A single arginine brings a positive charge to an otherwise largely greasy patch on the target, a lipoyl-binding domain-containing protein from an Elusimicrobiota bacterium. The binder facing it was a 114-residue nanobody, numbered here sequentially along its chain. All effects on binding were inferred from computed models of the complex, and nothing was measured.

Target sequence: MRLNEINDINKWFNESDLIELGFKKGDFKFNFVKAGENSGGVKISSNLISVNSPGVGIFNFSKKGKSVVIKEGSAVKKGDVLGYVRVLNKDVEVTSPVSGKIKVISVDDGSVVEYAQLLFIIE

Starting nanobody: QVQLQESGGGLVQAGGSLRLSCAASGSSIENDLVGWYRQAPGKQREFVAISYKTQTLYAGSVKGRFTISRDNAKNTVYLQMNSLEPEDTAVYYCNVDDGTDDYWGQGTQVTVSA

The site combined target strands (Gly57, Ile58, Arg86 and Gly110 to Val113) with loops (Val56, Leu88, Asn89 and Glu114). The nanobody's CDR2 lay around target Val112, while CDR3 reached toward Arg86 and Asn89. Each round made one or two swaps in the baseline, the best binder so far.

The first round introduced p.Ile50His in CDR2, where the isoleucine rested against target Val112. The variant was predicted to be a weaker binder than the baseline. It had no reliable pose, so its contacts were unknown, but a polar imidazole ring probably made a poor neighbor for valine.

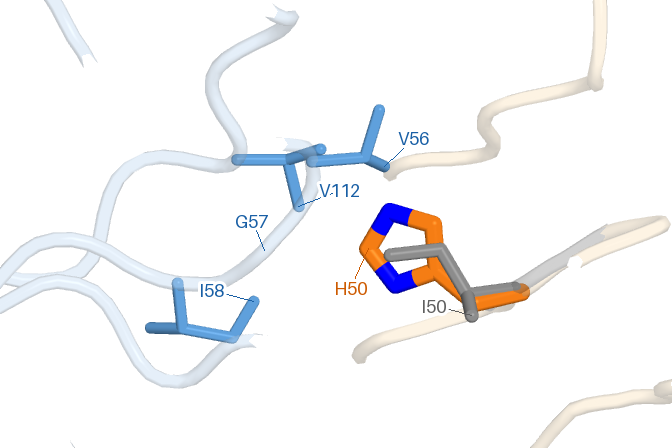
The p.Ile50His variant laid onto the earlier pose, with the old side chain gray, the new one orange and target Val56, Gly57, Ile58 and Val112 blue. Only one of the repeated predictions is pictured each time, with dashes for its possible hydrogen bonds; the discussion ignores those that don't recur across predictions.

Next, p.Tyr52Phe was paired with p.Gly99Thr. Tyr52 in CDR2 lay against target Ile58 and Val112, and Gly99 in CDR3 only grazed Arg86. With both swapped, the binder ended up weaker in the prediction. No dependable pose emerged, and the effects of losing a hydroxyl and restricting a flexible glycine position could not be separated.

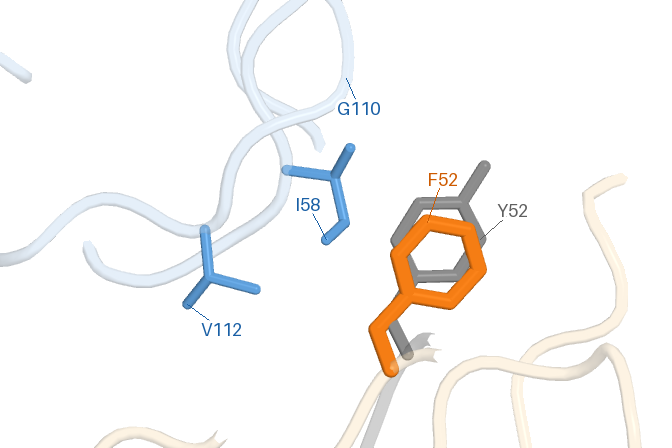
The p.Tyr52Phe swap beside target Ile58, Gly110 and Val112.

The swap p.Val34Ala shortened a CDR1 residue that had no consistent contact with the target. Modelled binding came out about equal to the baseline. The alanine also stayed out of contact, and although framework Trp104 now met target Leu88, that brought no evident benefit.

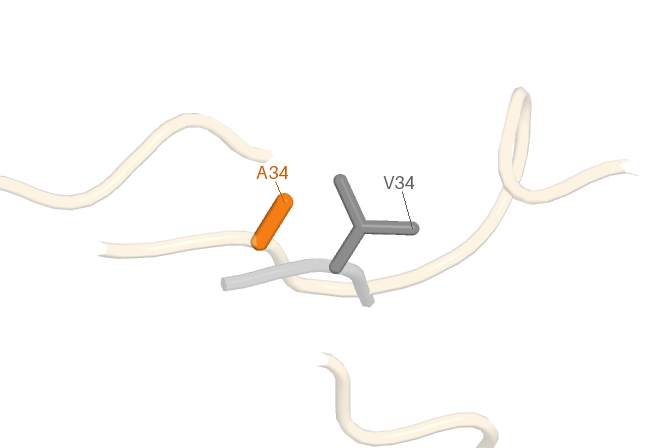
The p.Val34Ala swap, with no target residue near enough to draw.

In CDR3, p.Asp97Tyr replaced an aspartate that lay against target Arg86 and formed a salt bridge with it. The model indicated impaired binding. The variant's placement was uncertain, but a bulky, neutral tyrosine could not have supplied the charge that complemented the arginine.

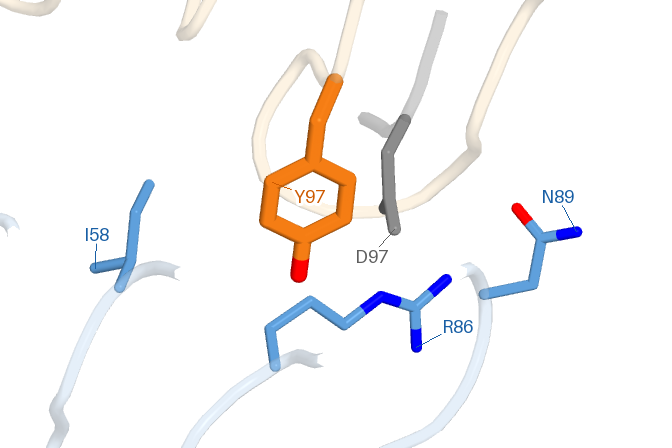
The p.Asp97Tyr swap near target Ile58, Arg86 and Asn89.

The following round tested p.Ile50Thr, again replacing the isoleucine that touched target Val112. In predicted binding, this was a step backward, and no trustworthy pose was found. Threonine is branched like isoleucine but smaller and more polar. Together with the histidine result, this suggested that the position preferred plain hydrocarbon.

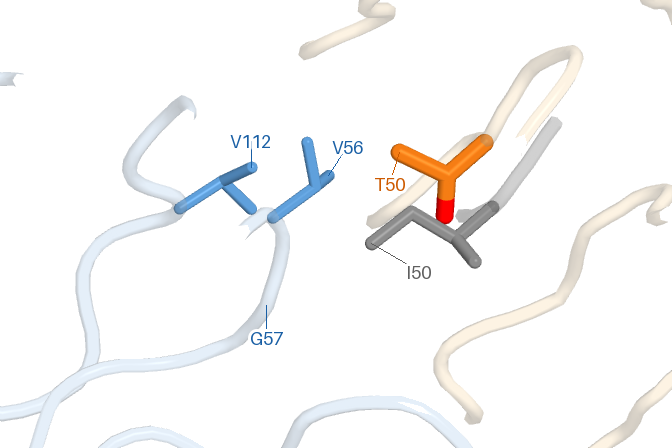
The p.Ile50Thr swap near target Val56, Gly57 and Val112.

Then p.Ile50Val and p.Tyr52Phe changed two residues that both touched target Val112, with Tyr52 also covering Ile58. The variant was computed to be neither stronger nor weaker, so the baseline stayed. Val50 leaned on target Val56 instead, Phe52 kept both of the tyrosine's partners, and the binder's Gly99 backbone gained a hydrogen bond to Arg86. Staying nonpolar at 50 and aromatic at 52 apparently sufficed.

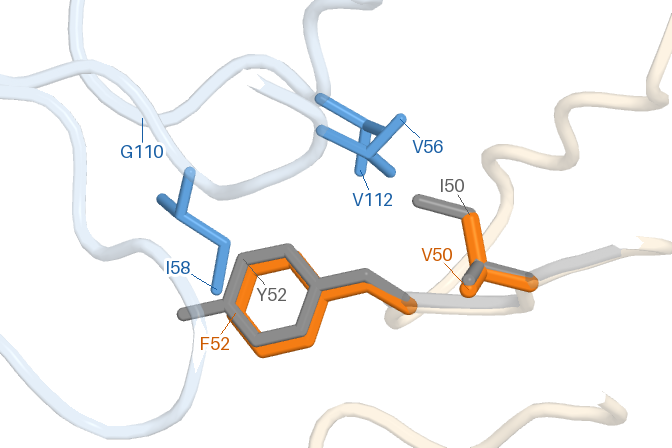
The p.Tyr52Phe and p.Ile50Val swaps near target Val56, Ile58, Gly110 and Val112, with the old binder laid onto the new pose.

At the base of CDR3, p.Asn95Thr replaced a residue that just brushed target Asn89. The binder ended up stronger in the prediction and became the new baseline. Thr95 made no lasting target contact, while the binder's Trp104 settled against Leu88. That same contact had appeared with p.Val34Ala without a gain, so the contacts did not explain this result.

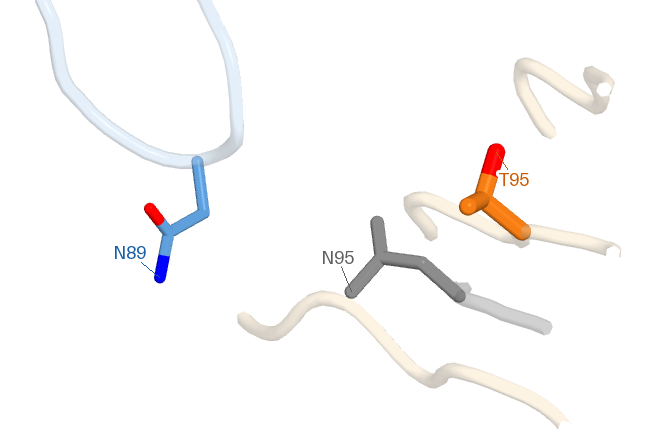
The p.Asn95Thr swap beside target Asn89.

The next round combined p.Tyr52Ala with p.Asp102Pro. Tyr52 covered target Ile58 and Val112, while Asp102 in CDR3 touched and hydrogen-bonded to Asn89. Predicted binding came out far weaker than for the baseline, with no credible pose. Alanine removed a broad ring, and proline removed a hydrogen-bonding group while constraining the backbone. Either or both could have been responsible.

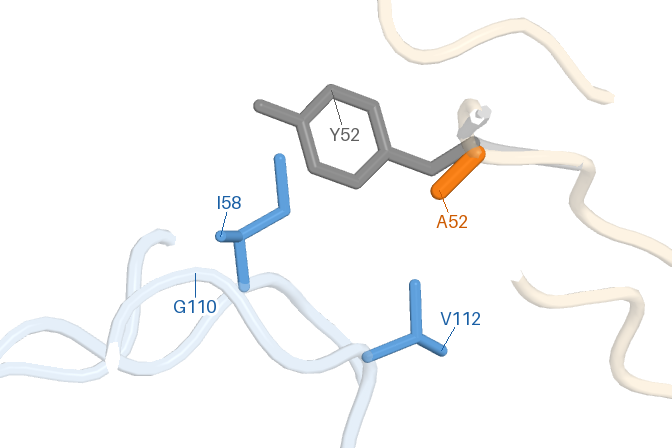
The p.Tyr52Ala swap near target Ile58, Gly110 and Val112, with the variant laid onto the earlier pose.

With p.Thr100Asp, a negative charge entered CDR3 at a residue whose backbone hydrogen-bonded to target Arg86. The model indicated essentially unaltered binding, and the swap was not kept. Asp100 formed a salt bridge with target Lys64 in place of the old bond, which may have been an even trade.

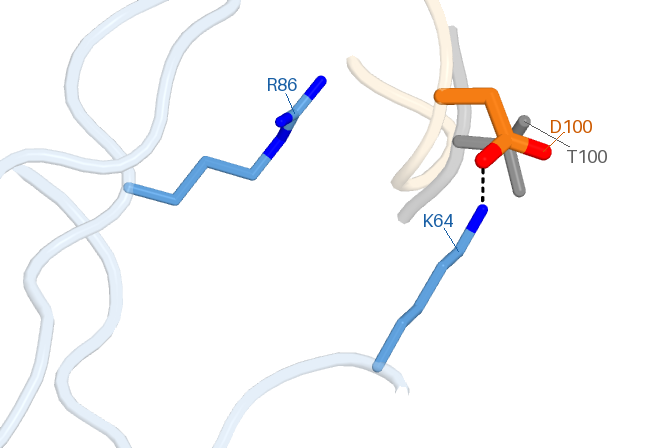
The p.Thr100Asp swap with target Lys64 and Arg86.

The swap p.Asp102Leu replaced the aspartate that touched and hydrogen-bonded to target Asn89. In predicted binding it was an improvement, and it was carried forward. Leu102 lay against both Leu88 and Asn89, although the binder's Leu57 lost touch with Val112. Covering the target's leucine with another hydrocarbon side chain was probably worth more than the hydrogen bond given up.

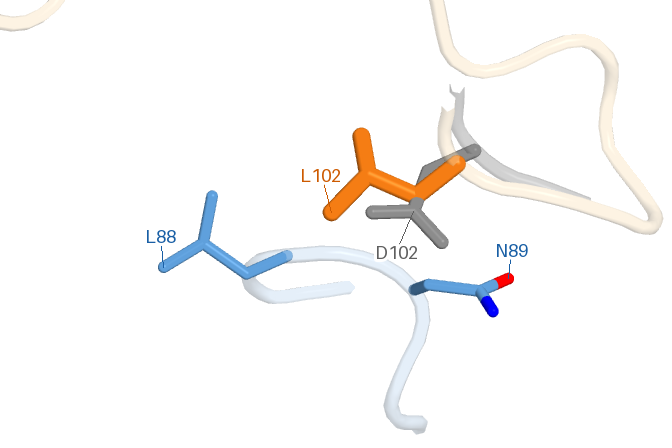
The p.Asp102Leu swap beside target Leu88 and Asn89.

Next came p.Gly99Val together with p.Thr100Asp. The Gly99 backbone hydrogen-bonded to target Arg86, and Thr100 skimmed Arg86 and Asn89. This variant was predicted to be the stronger binder, and both swaps joined the baseline. The Val99 backbone now bonded to Asn89, which Asp100 only grazed, and the binder's Asp97 gained packing and a hydrogen bond there too. The loop seemed to have reorganized around the asparagine. Asp100 alone had been neutral, hinting at a role for valine, but that test had used an earlier baseline.

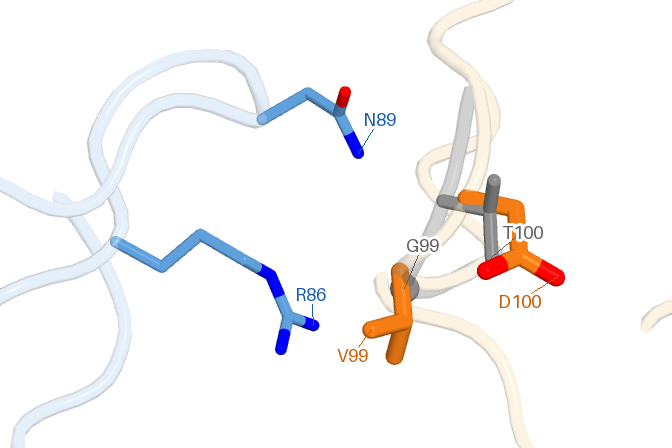
The p.Gly99Val and p.Thr100Asp swaps near target Arg86 and Asn89, with the old binder laid onto the new pose.

The swap p.Leu102Val shortened the side chain lying against target Leu88 and Asn89. The binder ended up much weaker in the model. Valine still touched both residues, but the binder's Asp97 and Val99 each lost a hydrogen bond to Asn89, and the Val99 backbone turned to Arg86. Nonpolar character was evidently not enough, and leucine's reach or shape may have held the loop in position.

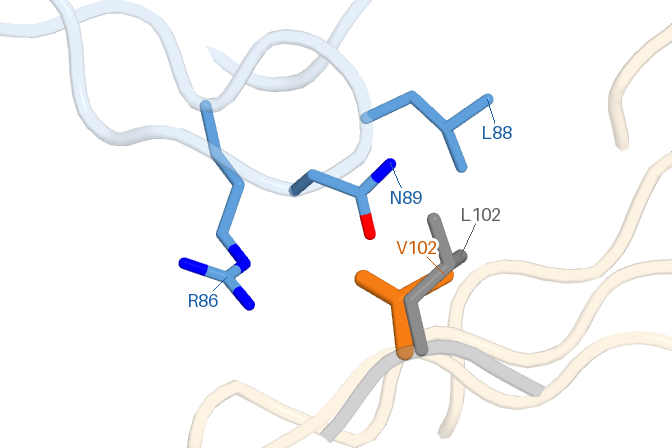
The p.Leu102Val swap with target Arg86, Leu88 and Asn89.

Another round paired p.Tyr52Val with p.Val99Asn. Tyr52 spanned target Ile58 and Val112, and the Val99 backbone bonded to Asn89. Computed binding came out far below the baseline. Val52 reached only Ile58, the Asn99 backbone bonded to Arg86 instead of Asn89, and the binder's Asp97 no longer packed against Arg86. Both ends of the interface were disturbed, so neither swap could be singled out.

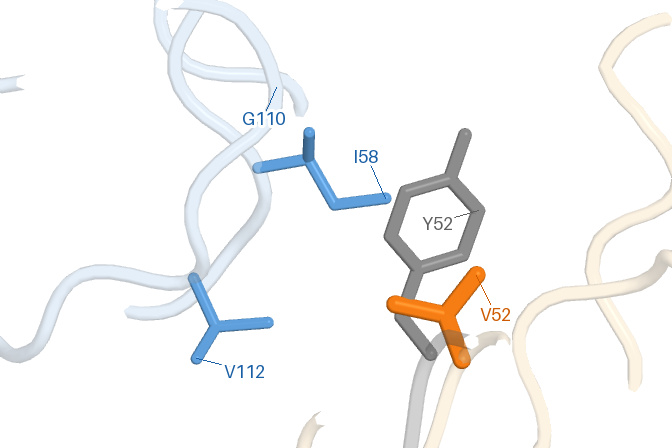
The p.Tyr52Val swap near target Ile58, Gly110 and Val112.

The swap p.Val34Ala was then tried on the current baseline, where the valine still made no regular target contact. The model again indicated binding that was about unchanged, and valine stayed. Alanine found no partner either, consistent with a position outside the interface.

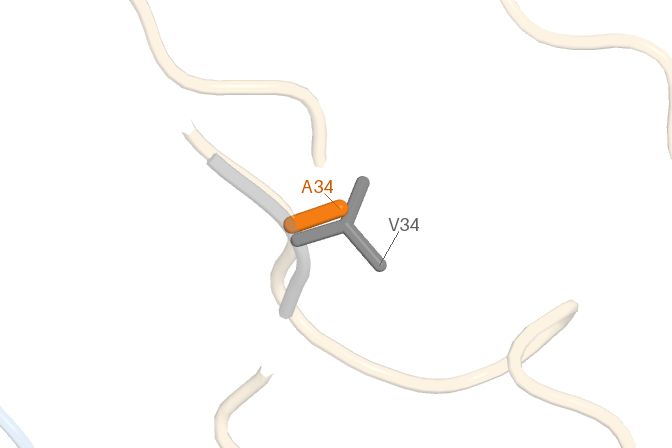
The p.Val34Ala swap, again with no target residue close enough to show.

In CDR3, p.Asp101Glu lengthened an acidic residue that only just reached target Asn89. In predicted binding it was neither a gain nor a loss, and it was not retained. Glutamate kept the charge and the faint contact, so the extra methylene apparently had little to act on.

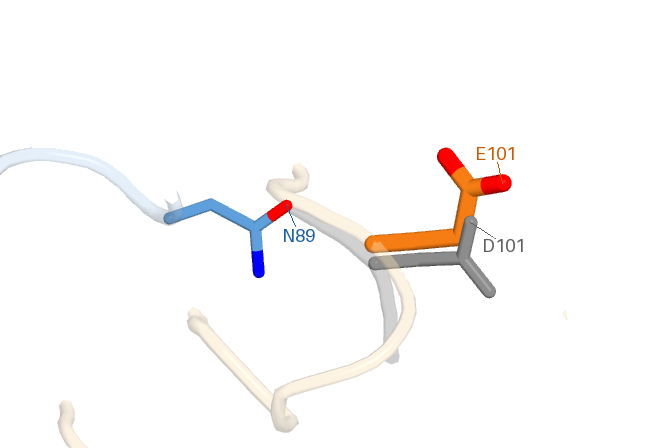
The p.Asp101Glu swap beside target Asn89.

The following round combined p.Thr95Asn, restoring the original residue, with p.Asp100Glu. Thr95 had no persistent target contact, and Asp100 grazed Asn89. The variant was predicted to bind more strongly and became the baseline. Asn95 brushed target Leu88 and Glu100 brushed Asn89, too little to explain the gain or assign it to either swap. Threonine's earlier advantage may have depended on the rest of the loop.

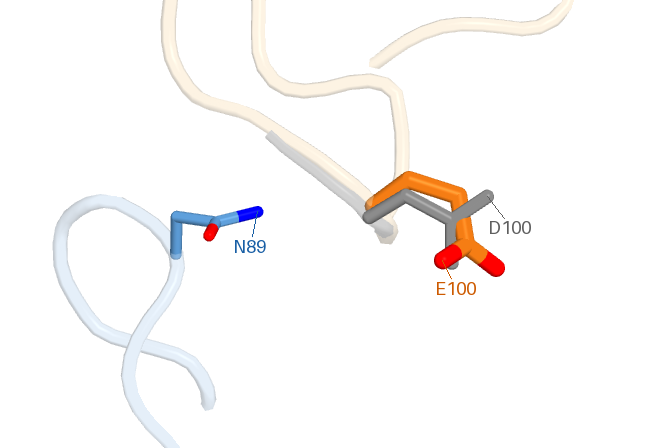
The p.Asp100Glu swap beside target Asn89.

In CDR2, p.Leu57Ile moved the branch point of a side chain resting on target Val113 and Glu114. The binder ended up weaker in the prediction. Ile57 kept both contacts and added Val112, but the binder's Gln55 lost its hydrogen bond to the backbone of target Gly110. Branching closer to the main chain may have nudged CDR2 out of alignment.

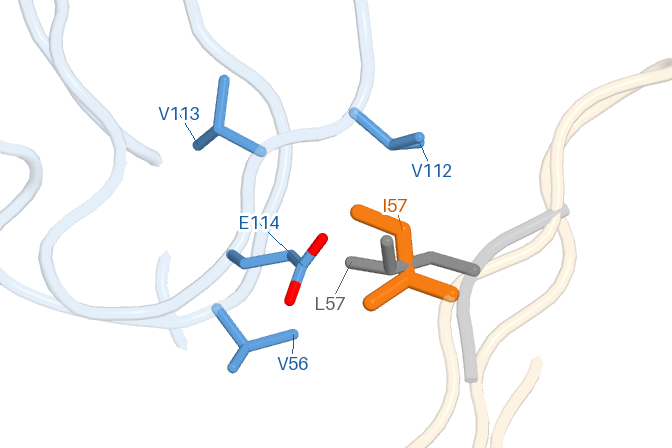
The p.Leu57Ile swap with target Val56, Val112, Val113 and Glu114.

The swap p.Asp97Thr replaced an aspartate that touched both target Arg86 and Asn89, forming a salt bridge to the first and hydrogen bonds to the second, including its backbone. Modelled binding came out far weaker. Thr97 merely rested against Leu88 and Asn89, and the binder's Val99 and Asp101 also lost their backbone bonds to Asn89. As the tyrosine swap had suggested, the carboxylate seemed important, probably both for pairing with the arginine and for organizing the loop.

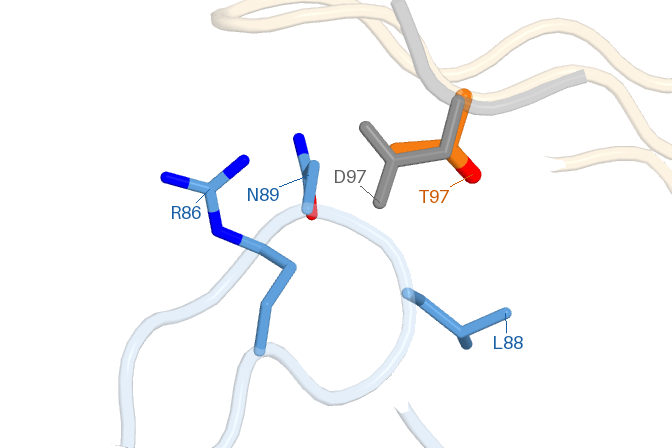
The p.Asp97Thr swap with target Arg86, Leu88 and Asn89.

The best design overall was therefore the baseline established by p.Thr95Asn and p.Asp100Glu. It differed from the start by p.Gly99Val, p.Thr100Glu and p.Asp102Leu, all in CDR3, and was predicted to bind far better, with a confidently modelled interface.

Final nanobody: QVQLQESGGGLVQAGGSLRLSCAASGSSIENDLVGWYRQAPGKQREFVAISYKTQTLYAGSVKGRFTISRDNAKNTVYLQMNSLEPEDTAVYYCNVDDVEDLYWGQGTQVTVSA

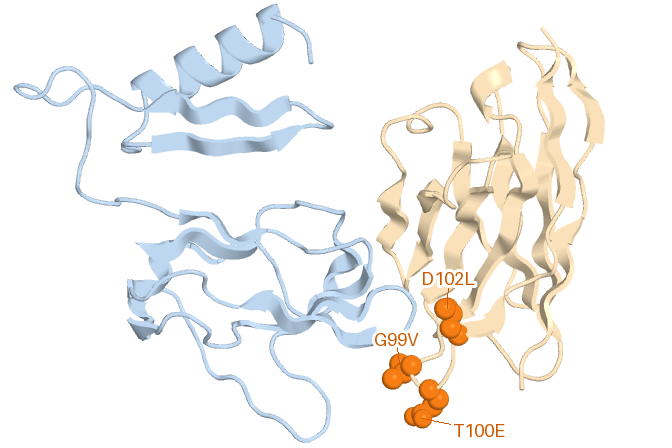
The whole final complex, with the target pale blue, the binder pale orange and the side chains that differ from the start as orange spheres.

For this target, the predictions favored a small polar network flanked by well-fitted nonpolar side chains. At its center, the binder's Asp97 paired with target Arg86 and hydrogen-bonded to Asn89, which also bonded to the backbones of binder Val99 and Asp101. Leucine at binder position 102 covered target Leu88, alongside framework Tyr37 and Trp104. Binder positions 34 and 101 tolerated the modest changes tried, and position 100 accepted acidic residues.

Across the target's Val56, Ile58 and Val112, the models favored an aliphatic residue at binder position 50 and probably an aromatic ring at 52, although that position was never changed alone. Leucine was preferred to isoleucine at binder position 57, with nearby Gln55 bonding to the backbones of target Gly110 and Val112. The binder's Leu33 and Phe47, which met Ile58 and Val56, went untested. The predictions argued against polar residues at binder position 50, removing the acid at 97, shortening the leucine at 102, and swaps that pulled CDR3 away from its hydrogen bonds with target Asn89.